A nanobody against a PAS domain, change by change

A leucine lies exposed between two aspartates on the target, a PAS domain-containing protein from Rhodospirillales, offering a greasy foothold with negative charge on either side. All structures and outcomes here are computed, so an experiment might find different effects on binding.

Target sequence: MFDVKQSASAFRDTIKSQPLARLYDYWVSKSRGGRLPSRAQIDPLDVPELLPIIFLVDVAWSRGEPDFRFRLVGSKITEIVGSDPTGRNFSSFYDDANLAPMTELYSRVARHGEPFVNNSSAPFSDKDFVKLARLLLPLSEDGEQVDMILGALVFENV

Starting nanobody: QVQLVESGGGLVQAGGSLRLSCAASGFTLSSAYTYWYRQAPGKEREWVAAISSGDGATRYADSVKGRFTISRDNAKNTVYLQMNSLKPEDTAVYYCNVLRVNLPPGMRQYWGQGTQVTVSA

Modelled complex:
């Protein structure tokens, strides 16, 4: 029997941010039979304390290549970024320096169907660098193809 | 045009009660998730209570369970936060937040301006 809980435990230990760990544990709790959770299994009421830092990205596949569009961006994220990217695809939102790295990162999550976490520093606007921790969690309606990414950002030293 | 108007804040002694209101216009609250958050001076904004769209399922932060009750009056298009057994640590600006789903191009969040609650010892 594939044990999502045991695989998740090794990845789980790499998450240092408490809010990100809470979201990860929630995502694991929605897996059935070791399959990726669907968007329908994610209820905004279940993690209300996290809503300000959560975002959702639609994944549309065309000729084996994914395209990414923001579906929901939490209010803390829009406050720090200075705008609300909801409804925009990555090519219309990210500048030239960030489009390719972000597309590559999200494409890796979408192709492999595996969670991702890192700590990084990034400019978001005309402000100074903002240190952030990022968690990306794949979702799939059919358990095979990733069709959405549930993510969260935790900001430091703003 | 969507608007959220909070009211019902004020000064109250410890052990007292207040009822906060979040009245919405421009959309129907029963089709949206409504959250109460609060922010004390010098602290991060924290979640307090939530009520779901549709069936009206509720959730509460541990710090307020048993003391606060969130409810929705669909006829008045208003969500309430009944706060009983108030403590000085409940002192904060309380914000109504509404998450509307199923909107093109996606989902939308709306915030009220906040209402001050001050609980004196």
């Amino acid at each position: 029997m594939f044990d999502v809980k045991q695989s998740a435990s090794a990845f789980r230990d790499t998450i240092k941010s408490q809010p990100l760990a809470r979201l990860y544990d929630y995502w694991v709790s929605k897996s059935r039979g070791g399959r990726l959770p669907s968007r329908a299994q994610i209820d905004p009421l279940d993690v209300p304390e996290l809503l300000p830092i959560i975002f959702l990205v639609d994944v549309a596949w065309s000729r084996g290549e994914p395209d990414f569009r923001f579906r929901l961006v939490g209010s803390k994220i829009t406050e720090i970024v200075g705008s609300d990217p909801t409804g925009r695809n990555f090519s219309s939102f990210y500048d030239d320096a960030n489009l390719a790295p972000m597309t590559e990162l999200y494409s890796r999550v979408a192709r492999h169907g595996e969670p991702f976490v890192n700590n990084s520093s990034a400019p978001f606007s005309d402000k100074d660098f903002v240190k952030l921790a990022r968690l990306l969690l794949p979702l799939s309606e059919d358990g095979e193809q990733v069709d959405m990414i549930l993510g969260a950002l935790v900001f430091e030293n703003v | 045009q969507v608007q959220l108007v909070e009211s019902g804040g004020g000064l109250v002694q410890a052990g007292g009660s207040l009822r906060l209101s979040c009245a919405a216009s421009g959309f129907t609250l029963s089709s949206a998730y409504t959250y109460w958050y609060r922010q004390a001076p010098g602290k991060e904004r924290e979640w307090v209570a939530a009520i779901s769209s549709g069936d009206g399922a509720t959730r509460y932060a541990d710090s307020v369970k048993g003391r606060f009750t969130i409810s929705r009056d669909n006829a008045k298009n208003t969500v309430y936060l009944q706060m009983n057994s108030l403590k000085p640590e409940d002192t904060a600006v309380y914000y109504c937040n509404v998450l509307r789903v199923n909107l093109p191009p996606g989902m939308r969040q709306y915030w009220g301006q906040g209402t001050q609650v001050t609980v004196s010892a």

Residues are numbered sequentially along each chain, not by an antibody scheme. That leucine is the target's Leu45, flanked by Asp43 and Asp46 in a largely helical stretch that includes Pro44, Pro48 and Leu51. The binder covered this stretch with CDR1, CDR2 and framework residues, while CDR3 reached the target's strand at Arg71 to Val73. A script chose the changes, applying each set to the running best, initially the starting nanobody.

Trial 1 made R59K+L99V, and predicted binding was much weaker. In CDR2, Arg59 had lain against target Leu45 and formed a salt bridge with Asp46, while Leu99 in CDR3 had touched target Pro44 and Leu51. Both replacements keep the chemistry but shorten the reach, which may have mattered, though the variant could not be placed reliably.

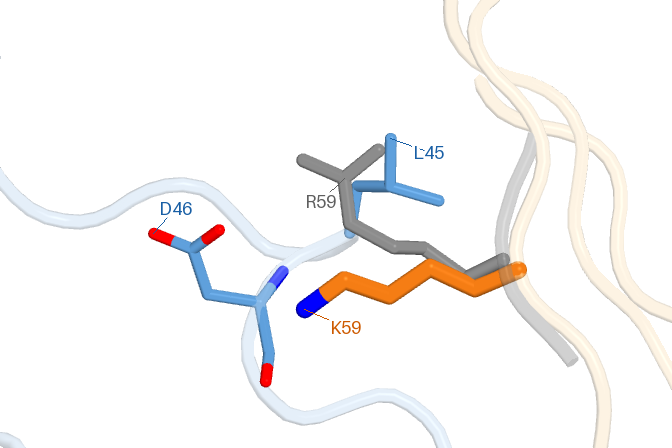
R59K beside target Leu45 and Asp46, with the old side chain gray, the new one orange and target residues blue. Dashes in these pictures mark polar contacts in a single prediction; the text goes by what most predictions agree on, which may be fewer bonds.

Trial 2, D55S+G106P+Q109D, badly underperformed in silico. Asp55 in CDR2 had made no lasting contact, and in CDR3 Gly106 had only grazed target Arg71, whereas Gln109 had hydrogen-bonded to the backbone of target Val73. The variant's position was uncertain, but a short, charged aspartate plausibly suits that largely nonpolar spot poorly.

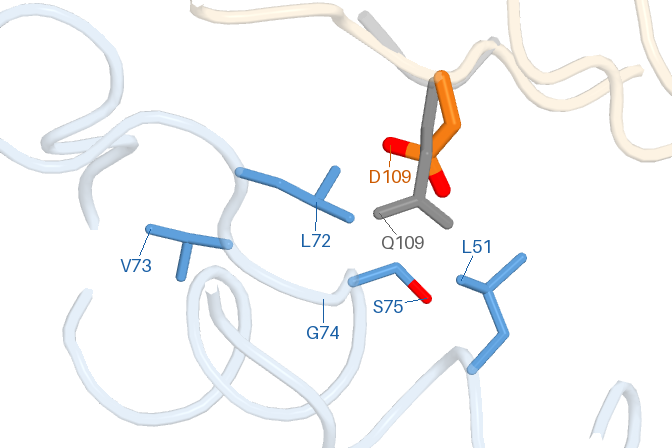
Q109D, overlaid on the earlier design's pose, near target Leu51 and Leu72 to Ser75.

Trial 3 tested Q109L alone, and the predicted effect was about neutral. Leucine gave up the bond to target Val73 for contact with Leu51 and Gly74. Elsewhere, binder Leu99 left target Leu51, and binder Arg45 and Pro105 gained polar links to the target. Gains and losses apparently balanced, and the starting design stayed.

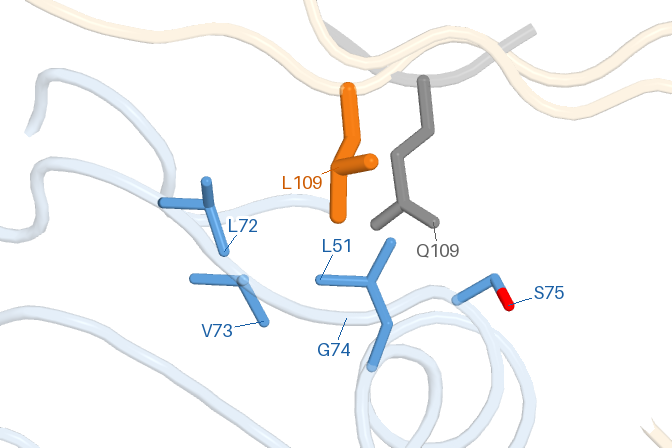
Q109L near target Leu51 and Leu72 to Ser75.

Trial 4 brought in G106P+Q109F, which outperformed the start in silico and became the running best. Pro106 settled against the target's loop at Thr86 and Gly87. Phe109 spread over target Leu51, Leu72, Val73 and Gly74, while binder Leu99 lost Leu51. Either added nonpolar contact or a stiffer CDR3 could explain the gain.

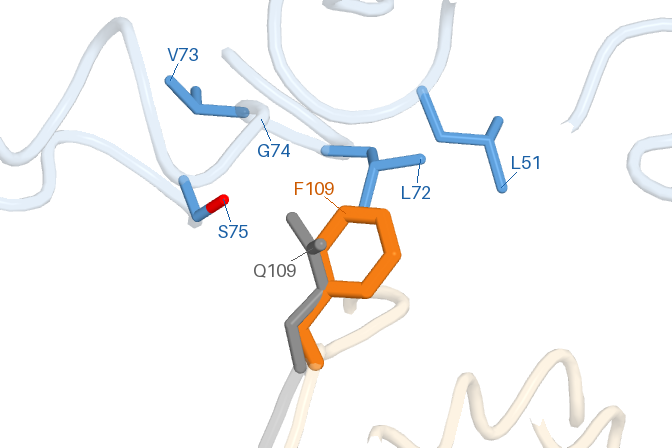
Q109F near target Leu51 and Leu72 to Ser75.

In trial 5, D55S+P105G+R108Y, predicted binding was stronger, and all three were carried forward. Ser55 remained clear of the target. In CDR3, Gly105 formed a backbone hydrogen bond to target Arg71, which proline had merely brushed, and Tyr108 exchanged a salt bridge with target Asp84 for contact with Thr86. Glycine's flexibility may have helped, but no change was isolated. With D55S and G106P now both accepted, Q109D looked the likeliest cause of trial 2's result.

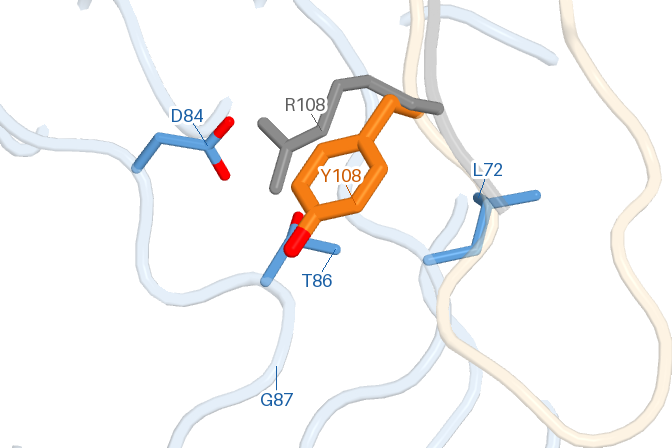
R108Y near target Leu72, Asp84, Thr86 and Gly87.

Trial 6 introduced P104K+F109Q, with a positive predicted effect that made it the running best. Lys104, like the proline before it, hardly met target Arg71. The restored Gln109 touched target Leu72 and regained its bond to Val73. Binder Asn102 and Leu103 now engaged target Arg39, although Gly105 lost its bond and Leu99 left target Leu72. Removing a proline may have let CDR3 resettle, and the ring at 109 was evidently dispensable.

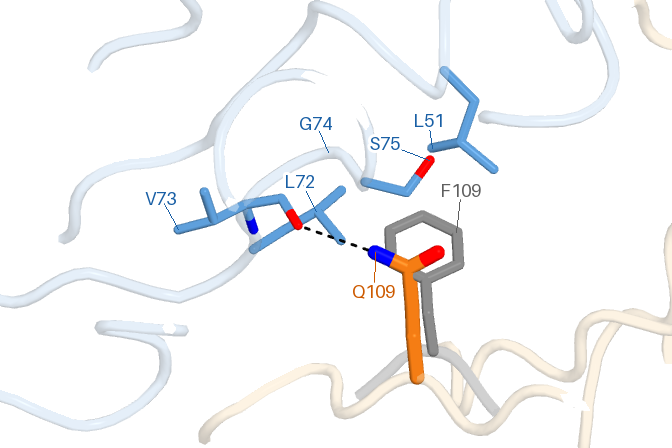
F109Q near target Leu51 and Leu72 to Ser75.

For trial 7, Y35W+R59D, the predicted effect was strongly negative. Tyr35 in CDR1 had hydrogen-bonded to the backbone of target Pro44 and touched Pro48 and Leu51. Tryptophan still met Pro44 and Leu51 but lost the bond and Pro48. Asp59 largely let go of target Leu45 and put negative charge near an acidic surface, so either change could be responsible.

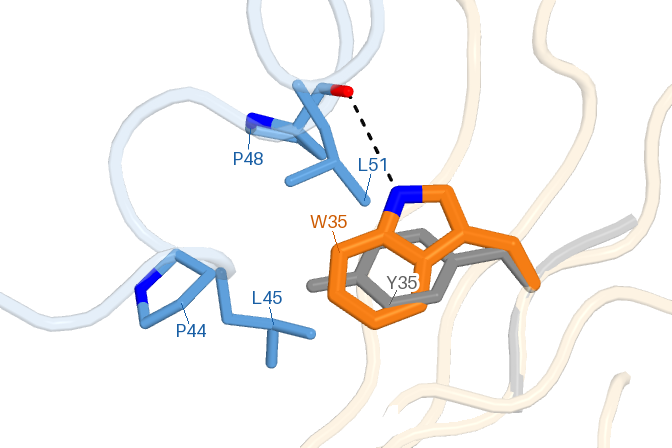
Y35W near target Pro44, Leu45, Pro48 and Leu51.

Trial 8 combined R59V+N102W+G105Y and fell far below the running best in silico. Val59 touched target Pro48 instead of Leu45. Trp102 lost the backbone bond to target Arg39, Tyr105 only skimmed Arg71, and binder Leu103 came away from target Arg39 and Ala40. The two rings added no useful contact and may have distorted CDR3.

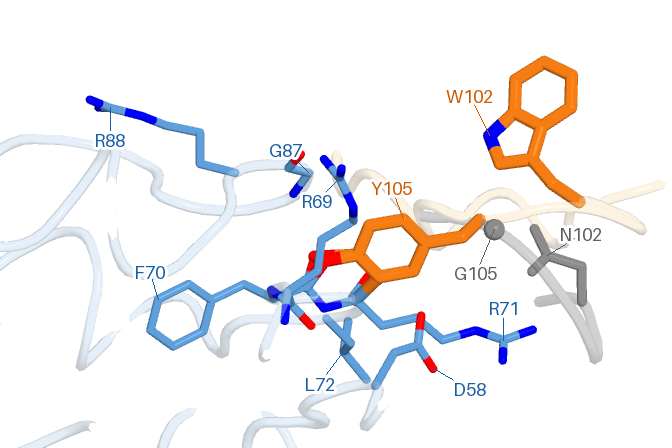
G105Y and N102W with target residues including Arg69, Arg71, Leu72 and Gly87.

Trial 9 was the single change Y35M, and predicted binding weakened. Methionine kept target Leu51 but neither Pro48 nor the bond to Pro44, and binder Asn102 and Leu103 slipped off target Arg39. A flexible chain apparently could not replace tyrosine's flat ring here.

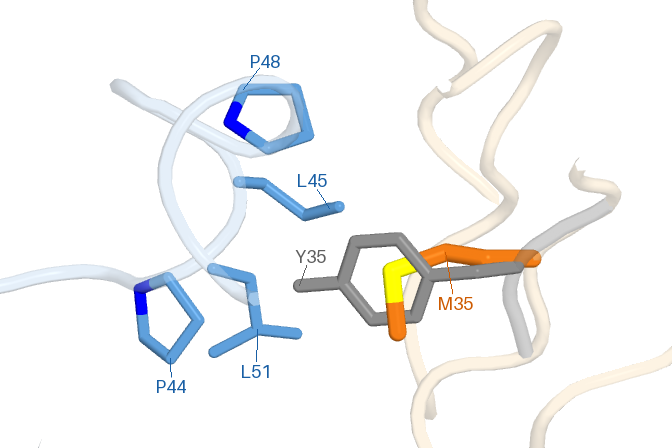
Y35M near target Pro44, Leu45, Pro48 and Leu51.

Trial 10, N102V+L103N, left predicted binding essentially unchanged and was not kept. Val102 retained the backbone bond to target Arg39, and Asn103 the one to Arg71, although leucine's contacts with Arg39 and Ala40 disappeared. Main-chain bonds can survive a side-chain swap, which probably explains the tolerance.

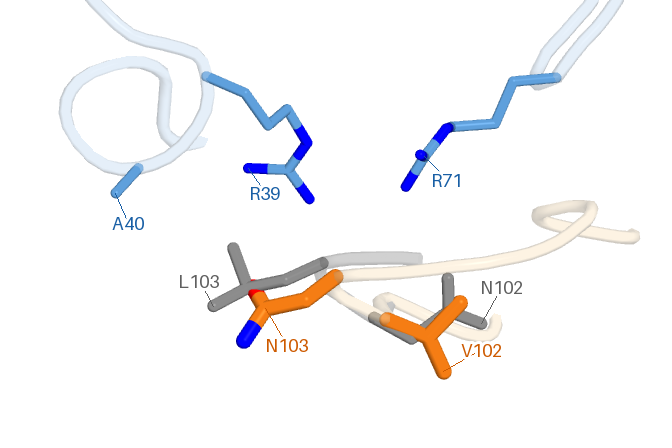
L103N and N102V near target Arg39, Ala40 and Arg71.

With S52L+N102Q, trial 11 underperformed in silico. Leu52 in CDR2 rested on target Leu45, which serine had scarcely reached. However, Gln102 lost the bond to target Arg39, binder Leu103 left that arginine too, and binder Tyr35 lost its bond to target Pro44. The new hydrophobic contact seemingly did not cover these losses.

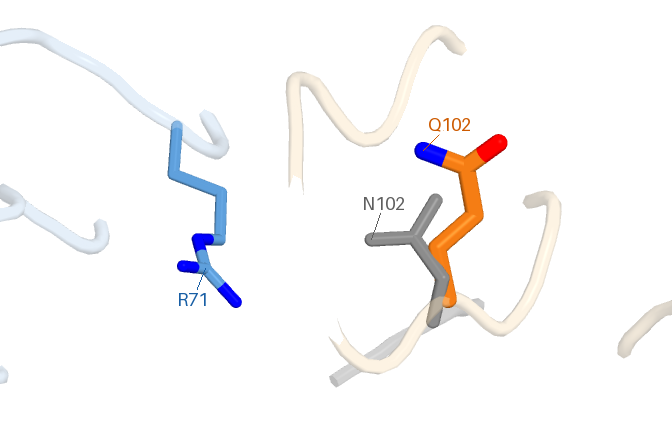
N102Q near target Arg71.

Trial 12 made Y33K+L103K, and the predicted effect was negative. In CDR1, Lys33 replaced tyrosine's hydrogen bond to target Asp43 with a salt bridge and still touched Leu45. Lys103 kept its backbone bond to target Arg71 but left Arg39 and Ala40, and binder Asn102 lost its own bond to Arg39. Repulsion between lysine and the target's arginines is one possible reason.

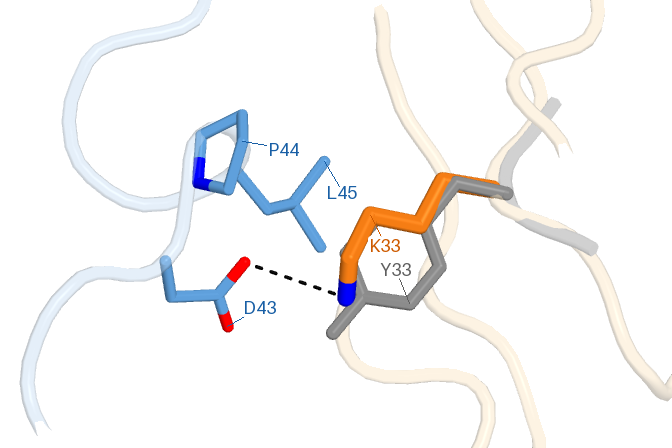
Y33K near target Asp43, Pro44 and Leu45.

Trial 13, L103Y+Q109Y, gave weaker predicted binding. Tyr109 covered target Leu51 and Leu72 to Gly74, hydrogen-bonding to the backbone of Leu51 instead of Val73. Tyr103 held the bond to target Arg71 but not Arg39 or Ala40, and binder Asn102 again lost Arg39. Richer contact at one spot may have been outweighed by loosening at another.

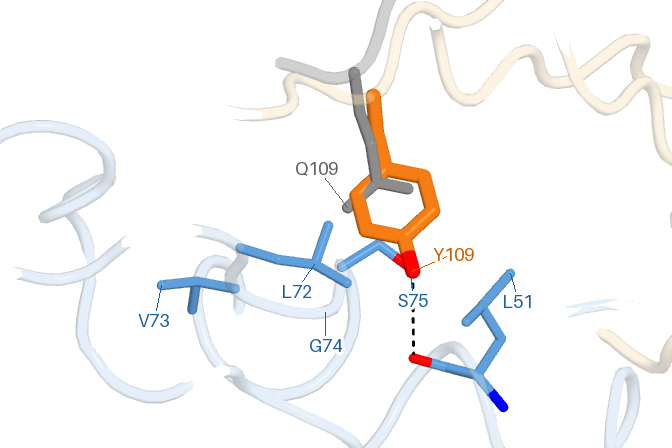
Q109Y near target Leu51 and Leu72 to Ser75.

Trial 14 tried Y33Q alone, which outperformed the running best in silico and replaced it. Glutamine preserved the hydrogen bond to target Asp43 and the contact with Leu45, with less bulk against the aspartate. Binder Tyr35 lost its bond to target Pro44, and binder Gln109 its contact with target Leu72, so the contacts do not explain the gain.

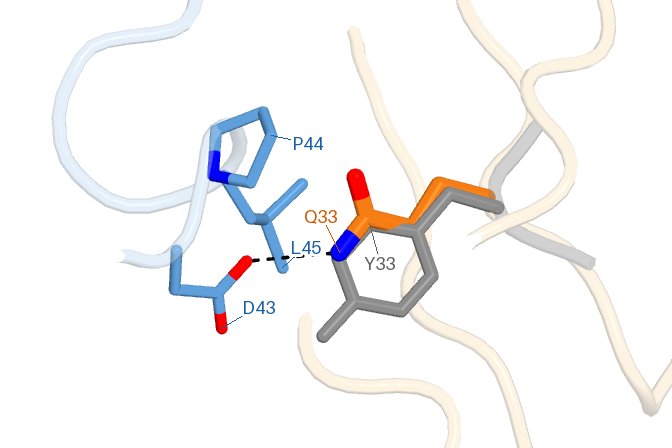
Y33Q near target Asp43, Pro44 and Leu45.

In trial 15, A50F+N102E+Y108N, predicted binding dropped sharply. Ala50 in CDR2 had sat at the fringe of target Leu45, Asn102 had bonded to target Arg39, and Tyr108 had leaned on target Thr86. No dependable arrangement emerged, so crowding by phenylalanine or loss of the tyrosine ring can only be guessed at.

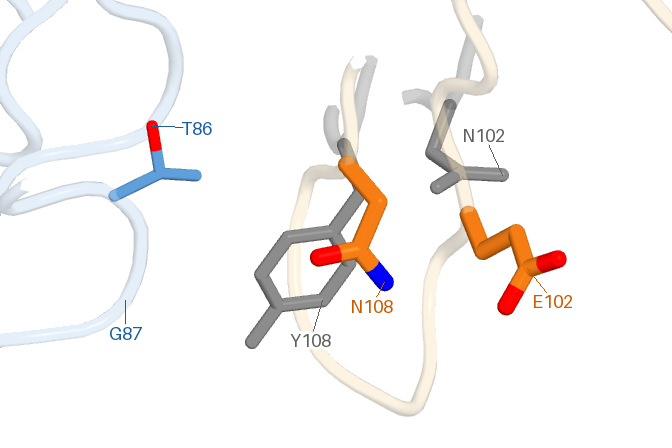
N102E and Y108N, overlaid on the earlier design's pose, with target Thr86 and Gly87.

Trial 16 applied Y35S+V101D+Y108R, with a large negative predicted effect. Ser35 reached neither target Pro48 nor Leu51. Asp101 in CDR3, where valine had made little contact, formed a salt bridge with target Arg39 but also approached the like-charged Asp43. Arg108 kept target Thr86 and bonded to its backbone. The new polar links probably could not offset the missing ring and the repulsion.

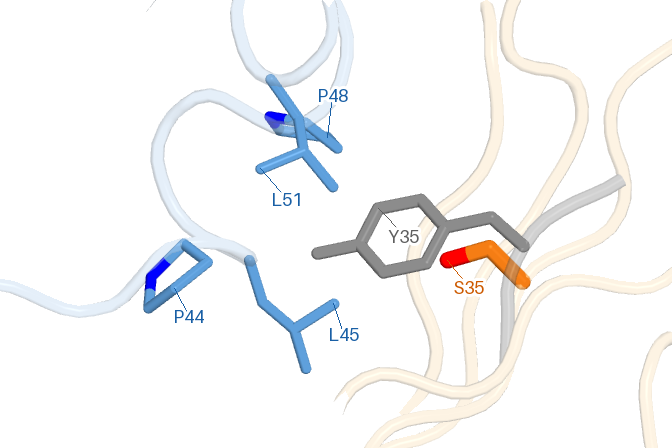
Y35S near target Pro44, Leu45, Pro48 and Leu51.

Trial 17, L103D, performed about level with the running best in silico and was not adopted. Aspartate traded leucine's contacts with target Arg39 and Ala40 for a salt bridge to Arg39, keeping the backbone bond to Arg71. The two ways of meeting that arginine appeared roughly equivalent.

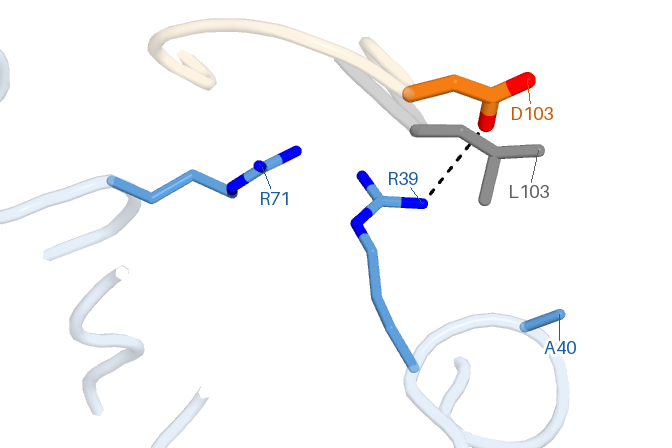
L103D near target Arg39, Ala40 and Arg71.

The best design overall came from trial 14. It carried Y33Q+D55S+P104K+P105G+G106P+R108Y, with a confidently modelled interface and much stronger predicted binding than the start.

Final nanobody: QVQLVESGGGLVQAGGSLRLSCAASGFTLSSAQTYWYRQAPGKEREWVAAISSGSGATRYADSVKGRFTISRDNAKNTVYLQMNSLKPEDTAVYYCNVLRVNLKGPMYQYWGQGTQVTVSA

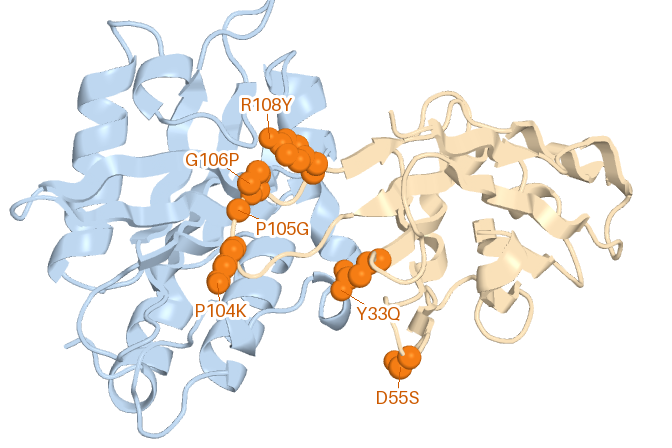
The final complex, with the target pale blue, the binder pale orange and side chains that differ from the start as orange spheres.

On the target's helical stretch, the predictions favor binder Gln33 beside Asp43 and Leu45, and binder Tyr35 across Pro48 and Leu51. Every replacement of Tyr35 lost Pro48 and scored lower, whereas its hydrogen bond proved expendable. Binder Arg59 and Leu99 seem worth keeping, though they were only changed alongside other residues. The framework's Tyr37, Glu44, Trp47 and Trp111 also met the target but went untested.

In CDR3, the predictions favor a loop whose backbone bonds to target Arg39 through position 102 and to Arg71 through 103, 105 and the untested Met107. Lys104, Gly105, Pro106 and Tyr108 accompanied gains, without individual credit. Position 103 accepted leucine, asparagine or aspartate, and 109 accepted glutamine, leucine or phenylalanine. The modelled results argue against bulky residues at 102, lysine or tyrosine at 103, and aspartate at 59, 101 or 109, although each came with other changes. Added contacts and salt bridges did not reliably strengthen predicted binding, particularly when the hold on target Arg39 slipped.